Mutational analysis of a nanobody designed against an archaeal DUF504 protein

Target, a DUF504 domain-containing protein from a Candidatus Woesearchaeota archaeon: MISIREMLNRIRFDNNLNKEEYMFFYEDRILKSKKSFKFRDIKDFNAFLTIKAGNKAFELPLHRIRKVTRNNKLIWERKNGLQKH

Starting nanobody: QVQLVESGGGVVQPGRSLRLSCAASGSTYGIADMGWYRQAPGKQRELVASIDTDDGSTNYADSVKGRFTISRDNSKNTMYLQMNSLKPEDTAVYYCYAGRWLPVGVTNPDDYNYWGQGTQVTVSS

This is the structural model for those sequences.
Amino acid sequence: MISIREMLNRIRFDNNLNKEEYMFFYEDRILKSKKSFKFRDIKDFNAFLTIKAGNKAFELPLHRIRKVTRNNKLIWERKNGLQKH
Amino acid sequence: QVQLVESGGGVVQPGRSLRLSCAASGSTYGIADMGWYRQAPGKQRELVASIDTDDGSTNYADSVKGRFTISRDNSKNTMYLQMNSLKPEDTAVYYCYAGRWLPVGVTNPDDYNYWGQGTQVTVSS
């Protein structure tokens, strides 16, 4: 399974991929809430994602992304809970 | 979009059991939790039970602990509520719900829940 960084780079630079097809899922540990965002919400990424949220932005470590879907189908998943690696 | 369809309600005597089912259809990968609310006439809708879709952790209202069990069959996108030792106080319309992973920037999370149509449970002698 490729890394989340490699996946983000493929989506960013491969003109054959439709960026609007991708959703990203993470858990906000402070608010204890499960959140999602689209590739277009990402303003930039290196070690952290900078994500637009309405009129504000925040930074998210790449490690916090738990799932990625393309056209509502799971294509990438970070193991957690009983299967932590 | 997700559609939820409840079934399994009915009329039963006190002390008996019922099993409610909630079948989910559509795109379910964005669902964070699922569960049941109930509403008796003249009362506010209250949470009965919920289950986390990732780790399967459950939460129950105090009034149903030890009597009701929520479970989920991921292969069928179906959730169940096993209701044992039913009491007249359990009489209500039971609603299945599914809560979404919230898009960043959303300020009204209630717009992102899905609800079933409700199924009547009546416990009377």
């Amino acid at each position: 399974m490729i890394s989340i960084r490699e996946m983000l780079n493929r989506i960013r630079f491969d003109n054959n991929l439709n960026k609007e097809e991708y959703m990203f899922f993470y858990e906000d540990r402070i608010l204890k809430s499960k959140k999602s965002f689209k590739f277009r919400d990402i303003k930039d990424f290196n070690a952290f994602l900078t994500i637009k949220a309405g009129n504000k932005a925040f930074e998210l470590p790449l490690h916090r992304i738990r799932k990625v879907t393309r056209n509502n189908k799971l294509i990438w998943e970070r193991k957690n809970g009983l299967q932590k690696h | 979009q997700v559609q939820l369809v409840e079934s399994g309600g009915g009329v039963v005597q006190p002390g008996r059991s019922l099993r409610l089912s909630c079948a989910a259809s559509g795109s379910t990968y964005g669902i964070a939790d699922m569960g049941w609310y109930r509403q008796a006439p003249g009362k506010q809708r209250e949470l009965v039970a919920s289950i986390d879709t990732d780790d399967g952790s459950t939460n129950y209202a105090d009034s149903v602990k030890g009597r009701f069990t929520i479970s989920r069959d991921n292969s069928k996108n179906t959730m169940y509520l096993q209701m044992n030792s039913l009491k007249p106080e359990d009489t209500a319309v039971y609603y299945c719900y599914a809560g979404r992973w919230l898009p960043v920037g959303v300020t009204n999370p209630d717009d992102y829940n899905y609800w079933g149509q409700g199924t009547q449970v009546t416990v009377s002698s």

The target site was formed mostly by strands. It included Phe25, Tyr26, Phe37, Ala53, Phe58 and Leu74, the Lys34–Ser36 segment, and further basic residues at Lys38, Arg66, Lys67 and Lys73. Structures and binding effects were all predicted from computer models of the interface, and none was measured.

Residues were numbered sequentially along each chain, without an antibody numbering scheme. All mutations were in the nanobody, and each variant was compared with the baseline, the best design up to that point. The first baseline was the starting nanobody, which could not be placed on the target with confidence.

(1) W101Y, in CDR3, made predicted binding stronger. The nanobody now took up a defined position, with Tyr101 packed against target Phe25, Lys34, Lys35 and Lys67. A tyrosine ring can lie against both aromatic groups and the hydrocarbon stems of lysines, and it may have fitted here better than the larger tryptophan. This variant became the baseline.

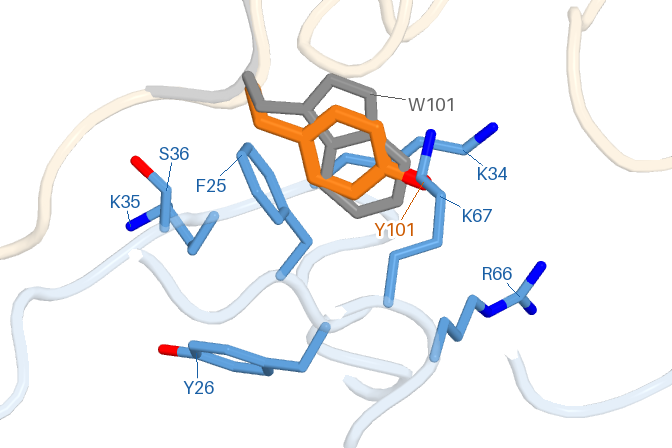
W101Y near target Phe25, Lys34, Lys35 and Lys67, with the old side chain in gray, the new one in orange and target residues in blue. Each close-up shows one of several predicted models, with close polar atoms joined by dashes; the discussion ignores those that don't recur across predictions.

(2) With D54S in CDR2 and Y101F and L102I in CDR3, predicted affinity fell sharply. In the baseline, Asp54 formed salt bridges with target Lys34, Arg66 and Lys67, and the Leu102 backbone was hydrogen-bonded to that of target Lys34 and Ser36. The variant had no reliable binding mode. Removing an acid from this basic cluster was a plausible cause, but it could not be separated from the CDR3 changes.

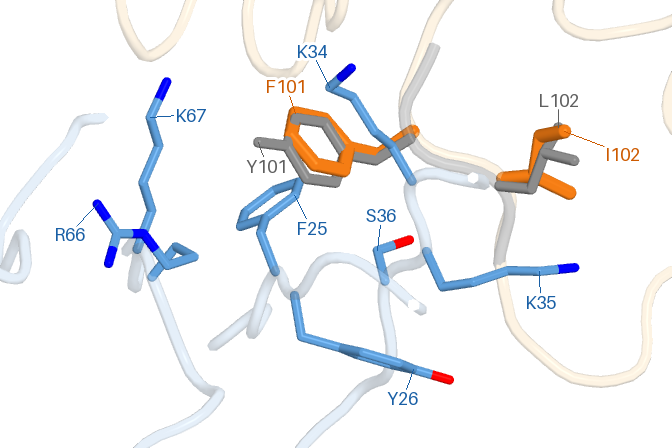
Y101F and L102I, shown with target Phe25, Lys34, Ser36, Arg66 and Lys67.

(3) The CDR1 pair Y29W and A32V gave a much poorer predicted binder. Tyr29 had rested on target Leu74 and hydrogen-bonded to Lys67 through its backbone, while Ala32 had packed and made a backbone hydrogen bond at target Lys34. Both replacements added bulk, and either may have crowded these close approaches, since the complex could no longer be modelled with confidence.

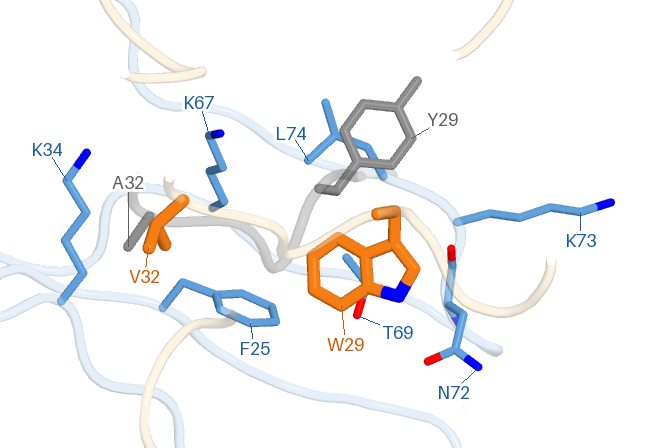
Y29W and A32V beside target Lys34, Lys67 and Leu74.

(4) V104T, in CDR3, weakened predicted binding. Val104 had sat among target Tyr26, Phe37, Ala53 and Phe58, with its backbone bonded to that of Ser36. With threonine, the nanobody's placement became uncertain. Threonine has nearly the shape of valine but carries a hydroxyl in place of a methyl group, which suggested that this patch favored a nonpolar occupant.

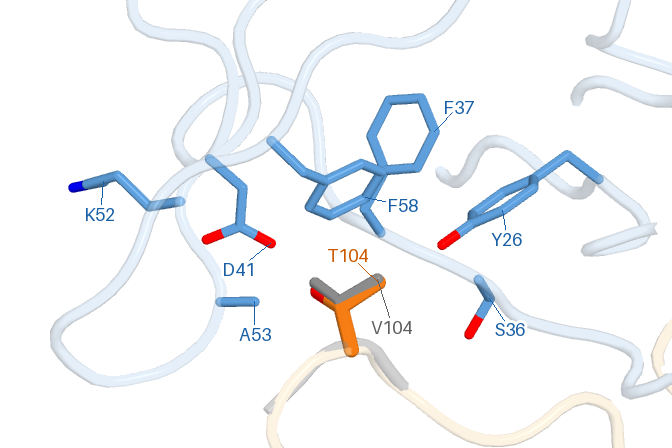
V104T among target Tyr26, Phe37, Ala53 and Phe58.

(5) Predicted binding was far weaker with Y29F and I31W in CDR1 and P103I in CDR3. Tyr29 had made the contacts described above, whereas Ile31 and Pro103 had only grazed target Lys67 and Ser36, respectively. The variant lacked a dependable model, so the loss could not be traced to the missing hydroxyl, the added bulk or the removal of proline's backbone constraint.

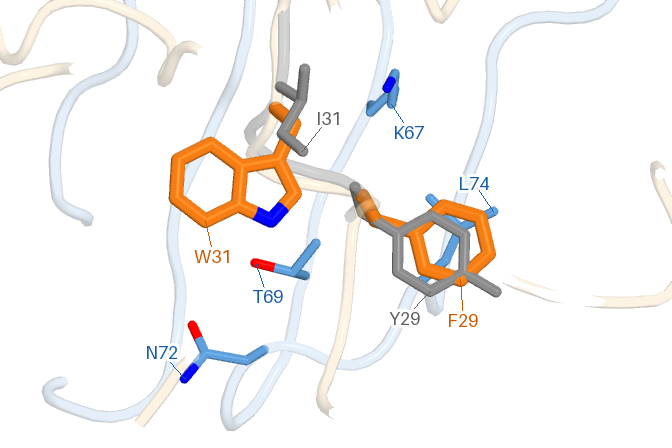
Y29F and I31W near target Lys67, Thr69, Asn72 and Leu74.

(6) G30R in CDR1 together with Y101K in CDR3 caused a large fall in predicted affinity. Gly30 had lain at the edge of target Phe25, and the Tyr101 ring had packed against that residue and the neighboring lysines. No well-defined complex remained. The pair removed this ring and brought positive charge to an already basic surface, and both effects were probably unfavorable.

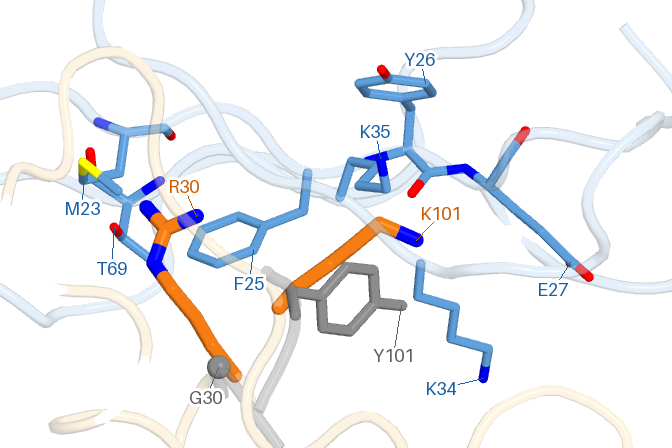
Y101K and G30R overlaid on the baseline pose, with target Phe25, Glu27, Lys34 and Lys35.

(7) T28I in CDR1 with L102V in CDR3 produced a better predicted binder. Position 28 had no persistent target contact before or after, and Val102 kept the backbone hydrogen bonds to target Lys34 and Ser36. Nanobody Tyr29 gained packing against target Lys73. Valine favors extended backbones and may have steadied the strand-like pairing, although neither mutation was tested alone. Both were carried forward.

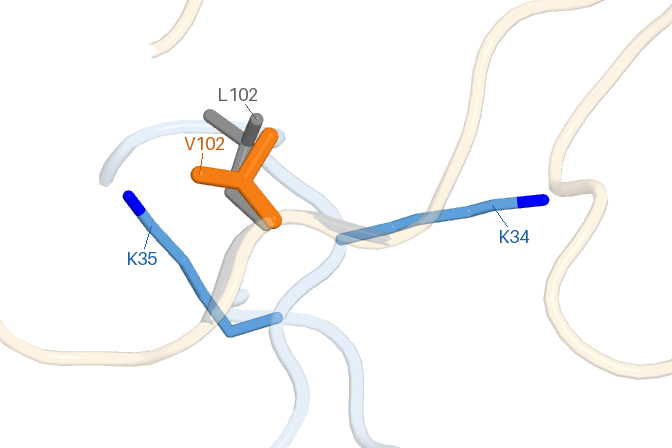
L102V next to target Lys34 and Lys35.

(8) Y29R and G30N in CDR1, combined with G105T in CDR3, made predicted binding much weaker. Tyr29 had packed on target Lys73 and Leu74, while Gly30 had brushed Phe25 and Gly105 had brushed Ala53 and Gly54. The variant could not be positioned reliably. Arginine may have been repelled by the nearby lysines, but the loss of either glycine could also have mattered.

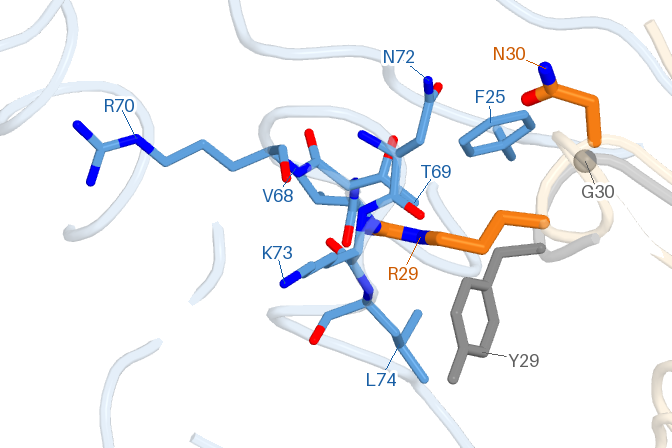
Y29R and G30N overlaid on the baseline pose, with target Phe25, Arg70, Lys73 and Leu74.

(9) Predicted affinity fell with Y101F alone. Phe101 still packed against target Phe25, Lys34, Lys35 and Lys67, but lost the contact that Tyr101 made with target Tyr26 in the current baseline. The hydroxyl therefore appeared to contribute, perhaps by extending the side chain's reach, although no hydrogen bond was identified for it.

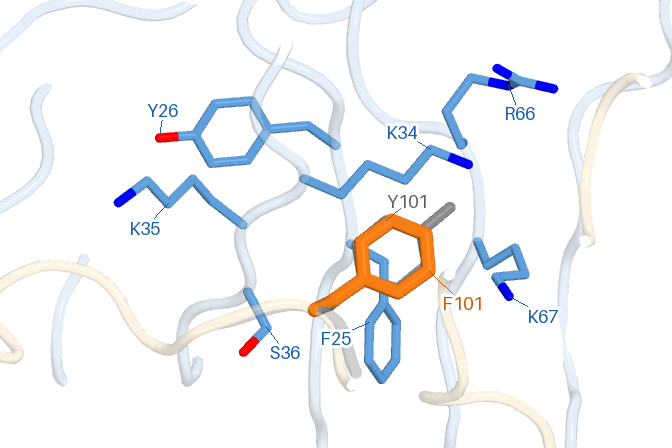
Y101F with target Phe25, Tyr26, Lys34, Lys35 and Lys67.

(10) The CDR3 combination Y101F, P103T and V104W was a far poorer predicted binder. It had no settled orientation on the target. Y101F had already been unfavorable alone, and tryptophan may have been too large for the space Val104 filled among target Tyr26, Phe37, Ala53 and Phe58. The effect of replacing Pro103, a marginal contact of target Ser36, was unresolved.

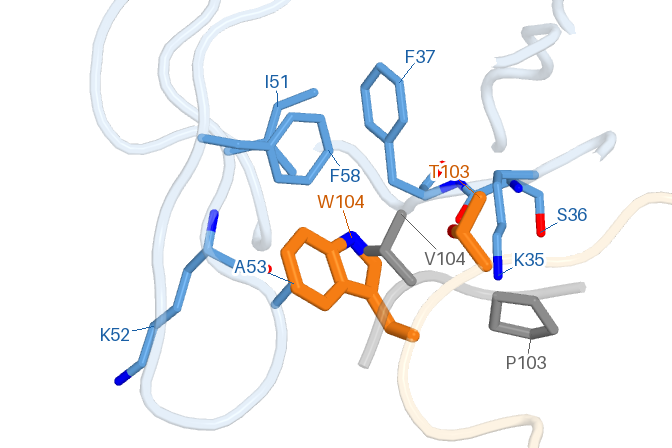
V104W and P103T overlaid on the baseline pose, with target Ser36, Phe37, Ala53 and Phe58.

(11) Predicted affinity rose with R100G, in CDR3. Arg100 had made only a glancing contact with target Lys34, and Gly100 made no lasting contact at all. New interactions at this position thus did not explain the gain, which may have come from removing a positive charge near the basic site. The variant became the baseline.

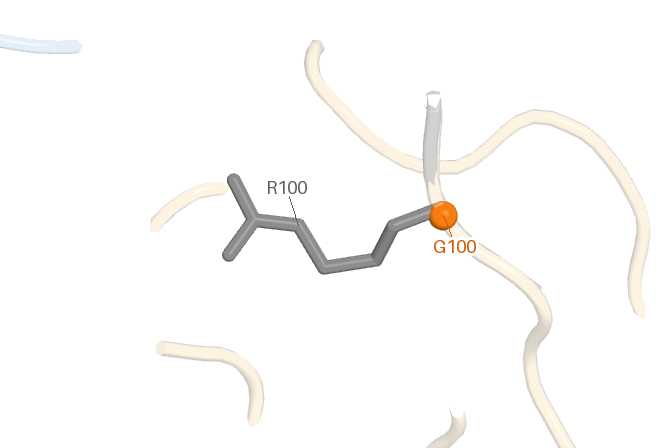
R100G, with no target residue close enough to be drawn.

(12) A32D in CDR1 with V102W in CDR3 greatly weakened predicted binding. Ala32 had packed against target Lys34, and Val102 had paired with the backbone of Lys34 and Ser36. Although aspartate could in principle attract the lysine, no credible complex emerged. The acid may have fitted the close contact badly, or tryptophan may have disturbed the backbone pairing.

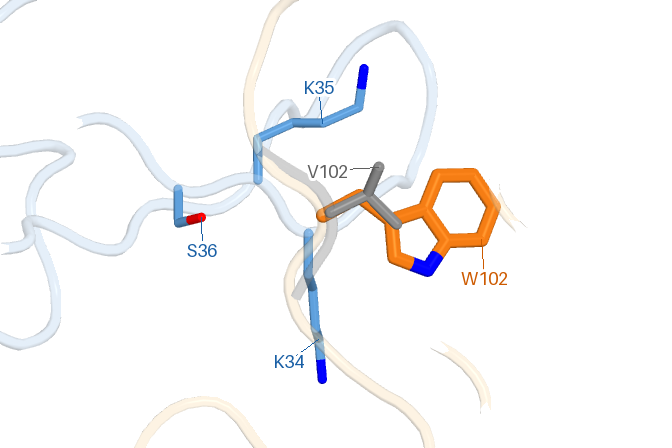
V102W beside target Lys34, Lys35 and Ser36.

(13) G30M in CDR1, with V104R and G105L in CDR3, lowered predicted affinity substantially. Met30 and Leu105 packed on target Phe25 and Ala53, respectively, which the glycines had only skimmed. Arg104 kept the backbone bond to target Ser36 and the packing on Phe58, and added a hydrogen bond to Tyr26 and a salt bridge to target Asp28. It lost valine's packing on Tyr26, Phe37 and Ala53. The new contacts may not have repaid that loss, though the mutations were not separated.

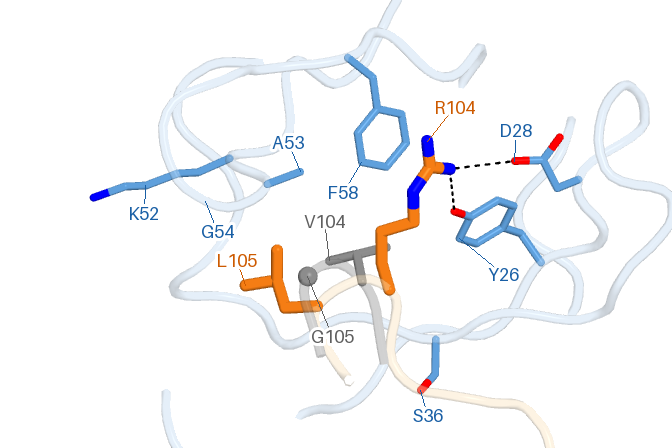
V104R and G105L with target Tyr26, Asp28, Ser36, Ala53 and Phe58.

(14) Y29H and A32L, both in CDR1, yielded a much poorer predicted binder. In this baseline, Tyr29 lay against target Thr69, Lys73 and Leu74, and Ala32 against Lys34. The variant's placement was too uncertain to show new contacts. The smaller, more polar histidine may have covered its patch less well, and leucine may have been too bulky beside Lys34.

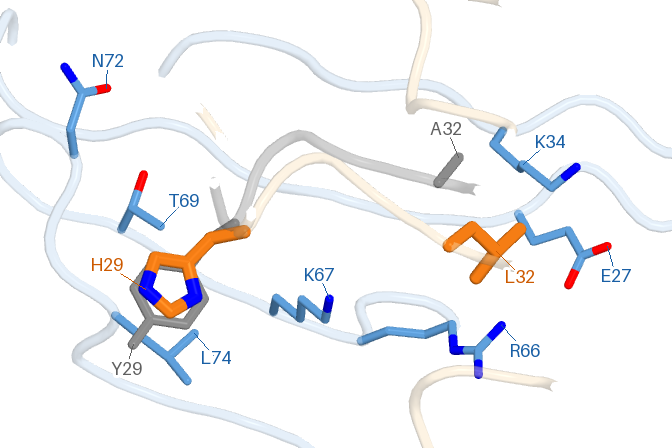
Y29H and A32L near target Lys34, Lys67, Thr69 and Leu74.

(15) G30N, in CDR1, left predicted binding essentially unchanged. Asn30 packed on target Phe25 where glycine had made little contact, so there was room for a side chain, but this one brought no clear benefit. It also seemed unlikely to have caused the loss in variant 8 by itself. The baseline retained Gly30.

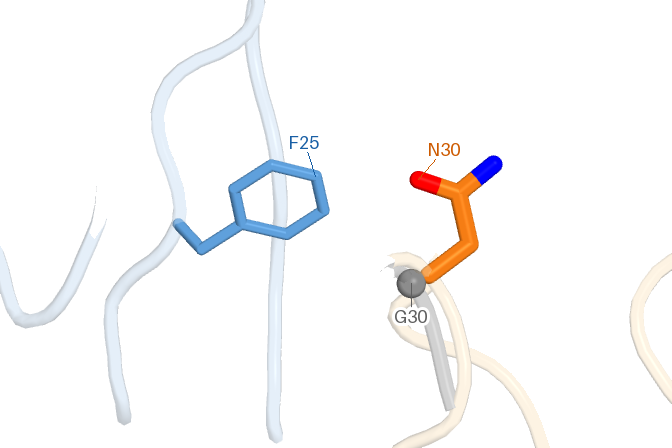
G30N next to target Phe25.

(16) G30A in CDR1, with G100L and P103E in CDR3, strengthened predicted binding. Ala30 packed on target Phe25, while Leu100, like glycine, made no consistent target contact. Whereas Pro103 had only grazed target Ser36, Glu103 packed against Lys38 and formed a salt bridge with it. That pairing may have outweighed its proximity to the like-charged target Asp41 and the loss of nanobody Tyr29's contact with Thr69, but no single mutation could be credited. All three were kept.

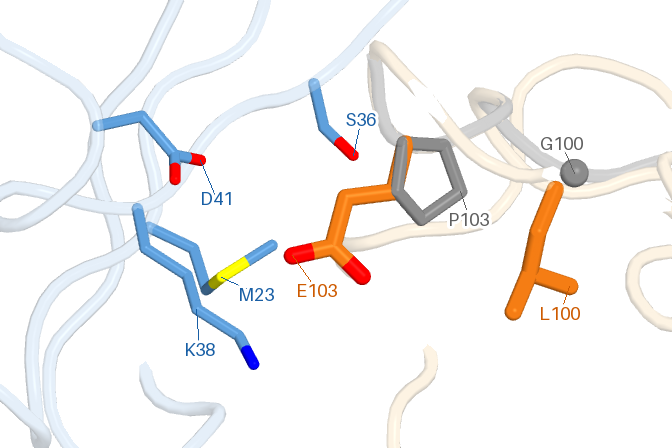
P103E and G100L with target Met23, Ser36, Lys38 and Asp41.

(17) V102I, in CDR3, had little effect on predicted affinity. Ile102 preserved the backbone hydrogen bonds to target Lys34 and Ser36, consistent with a position that acted mainly through its main chain. Nanobody Asp54 lost its salt bridge to target Arg66 without an evident net cost. Val102 stayed in the baseline.

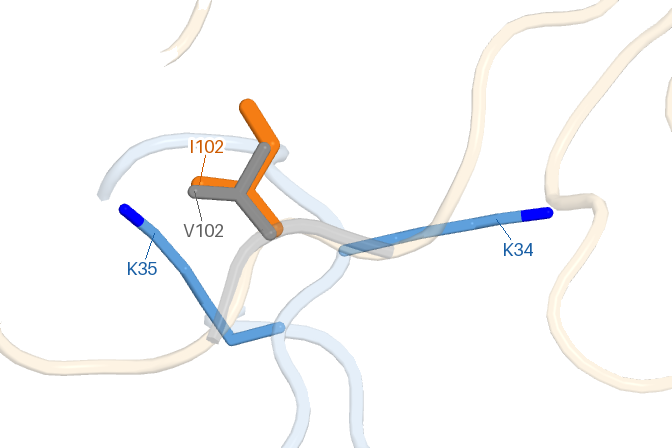
V102I beside target Lys34 and Lys35.

The best design was variant 16, which differed from the start by T28I, G30A, R100L, W101Y, L102V and P103E. Its predicted binding was far stronger than that of the starting nanobody, and its interface was modelled with moderate confidence.

Final nanobody: QVQLVESGGGVVQPGRSLRLSCAASGSIYAIADMGWYRQAPGKQRELVASIDTDDGSTNYADSVKGRFTISRDNSKNTMYLQMNSLKPEDTAVYYCYAGLYVEVGVTNPDDYNYWGQGTQVTVSS

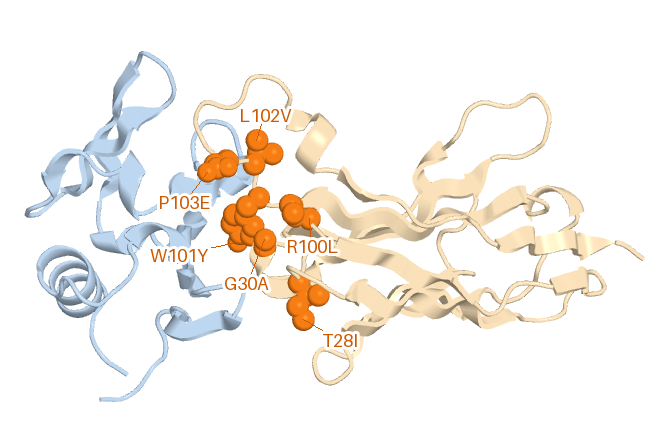
The final complex, with the target in pale blue, the nanobody in pale orange and side chains that differ from the start as orange spheres.

The predictions favored an interface centered on CDR3 residues 101–104, paired with the backbone of target Lys34 and Ser36. Single mutations supported tyrosine over tryptophan or phenylalanine at 101, and nonpolar valine over threonine at 104, facing target Tyr26, Phe37, Ala53 and Phe58. Valine and isoleucine served about equally at 102.

Around this core, the models favored acids opposite the target's basic residues: nanobody Asp52 at Lys34, Asp54 at Lys34, Arg66 and Lys67, and Glu103 at Lys38. In CDR1, Tyr29 covered target Lys73 and Leu74, Ala30 and Ala32 lay against Phe25 and Lys34, and Ser27 hydrogen-bonded to Asn72. None of these acids or CDR1 residues was shown in isolation to be required.

The predictions argued against arginine at 100 and a polar side chain at 104. With less certainty, because the mutations came in groups, they also disfavored adding positive charge elsewhere, replacing Tyr29, enlarging Ala32, and placing tryptophan at 102 or 104.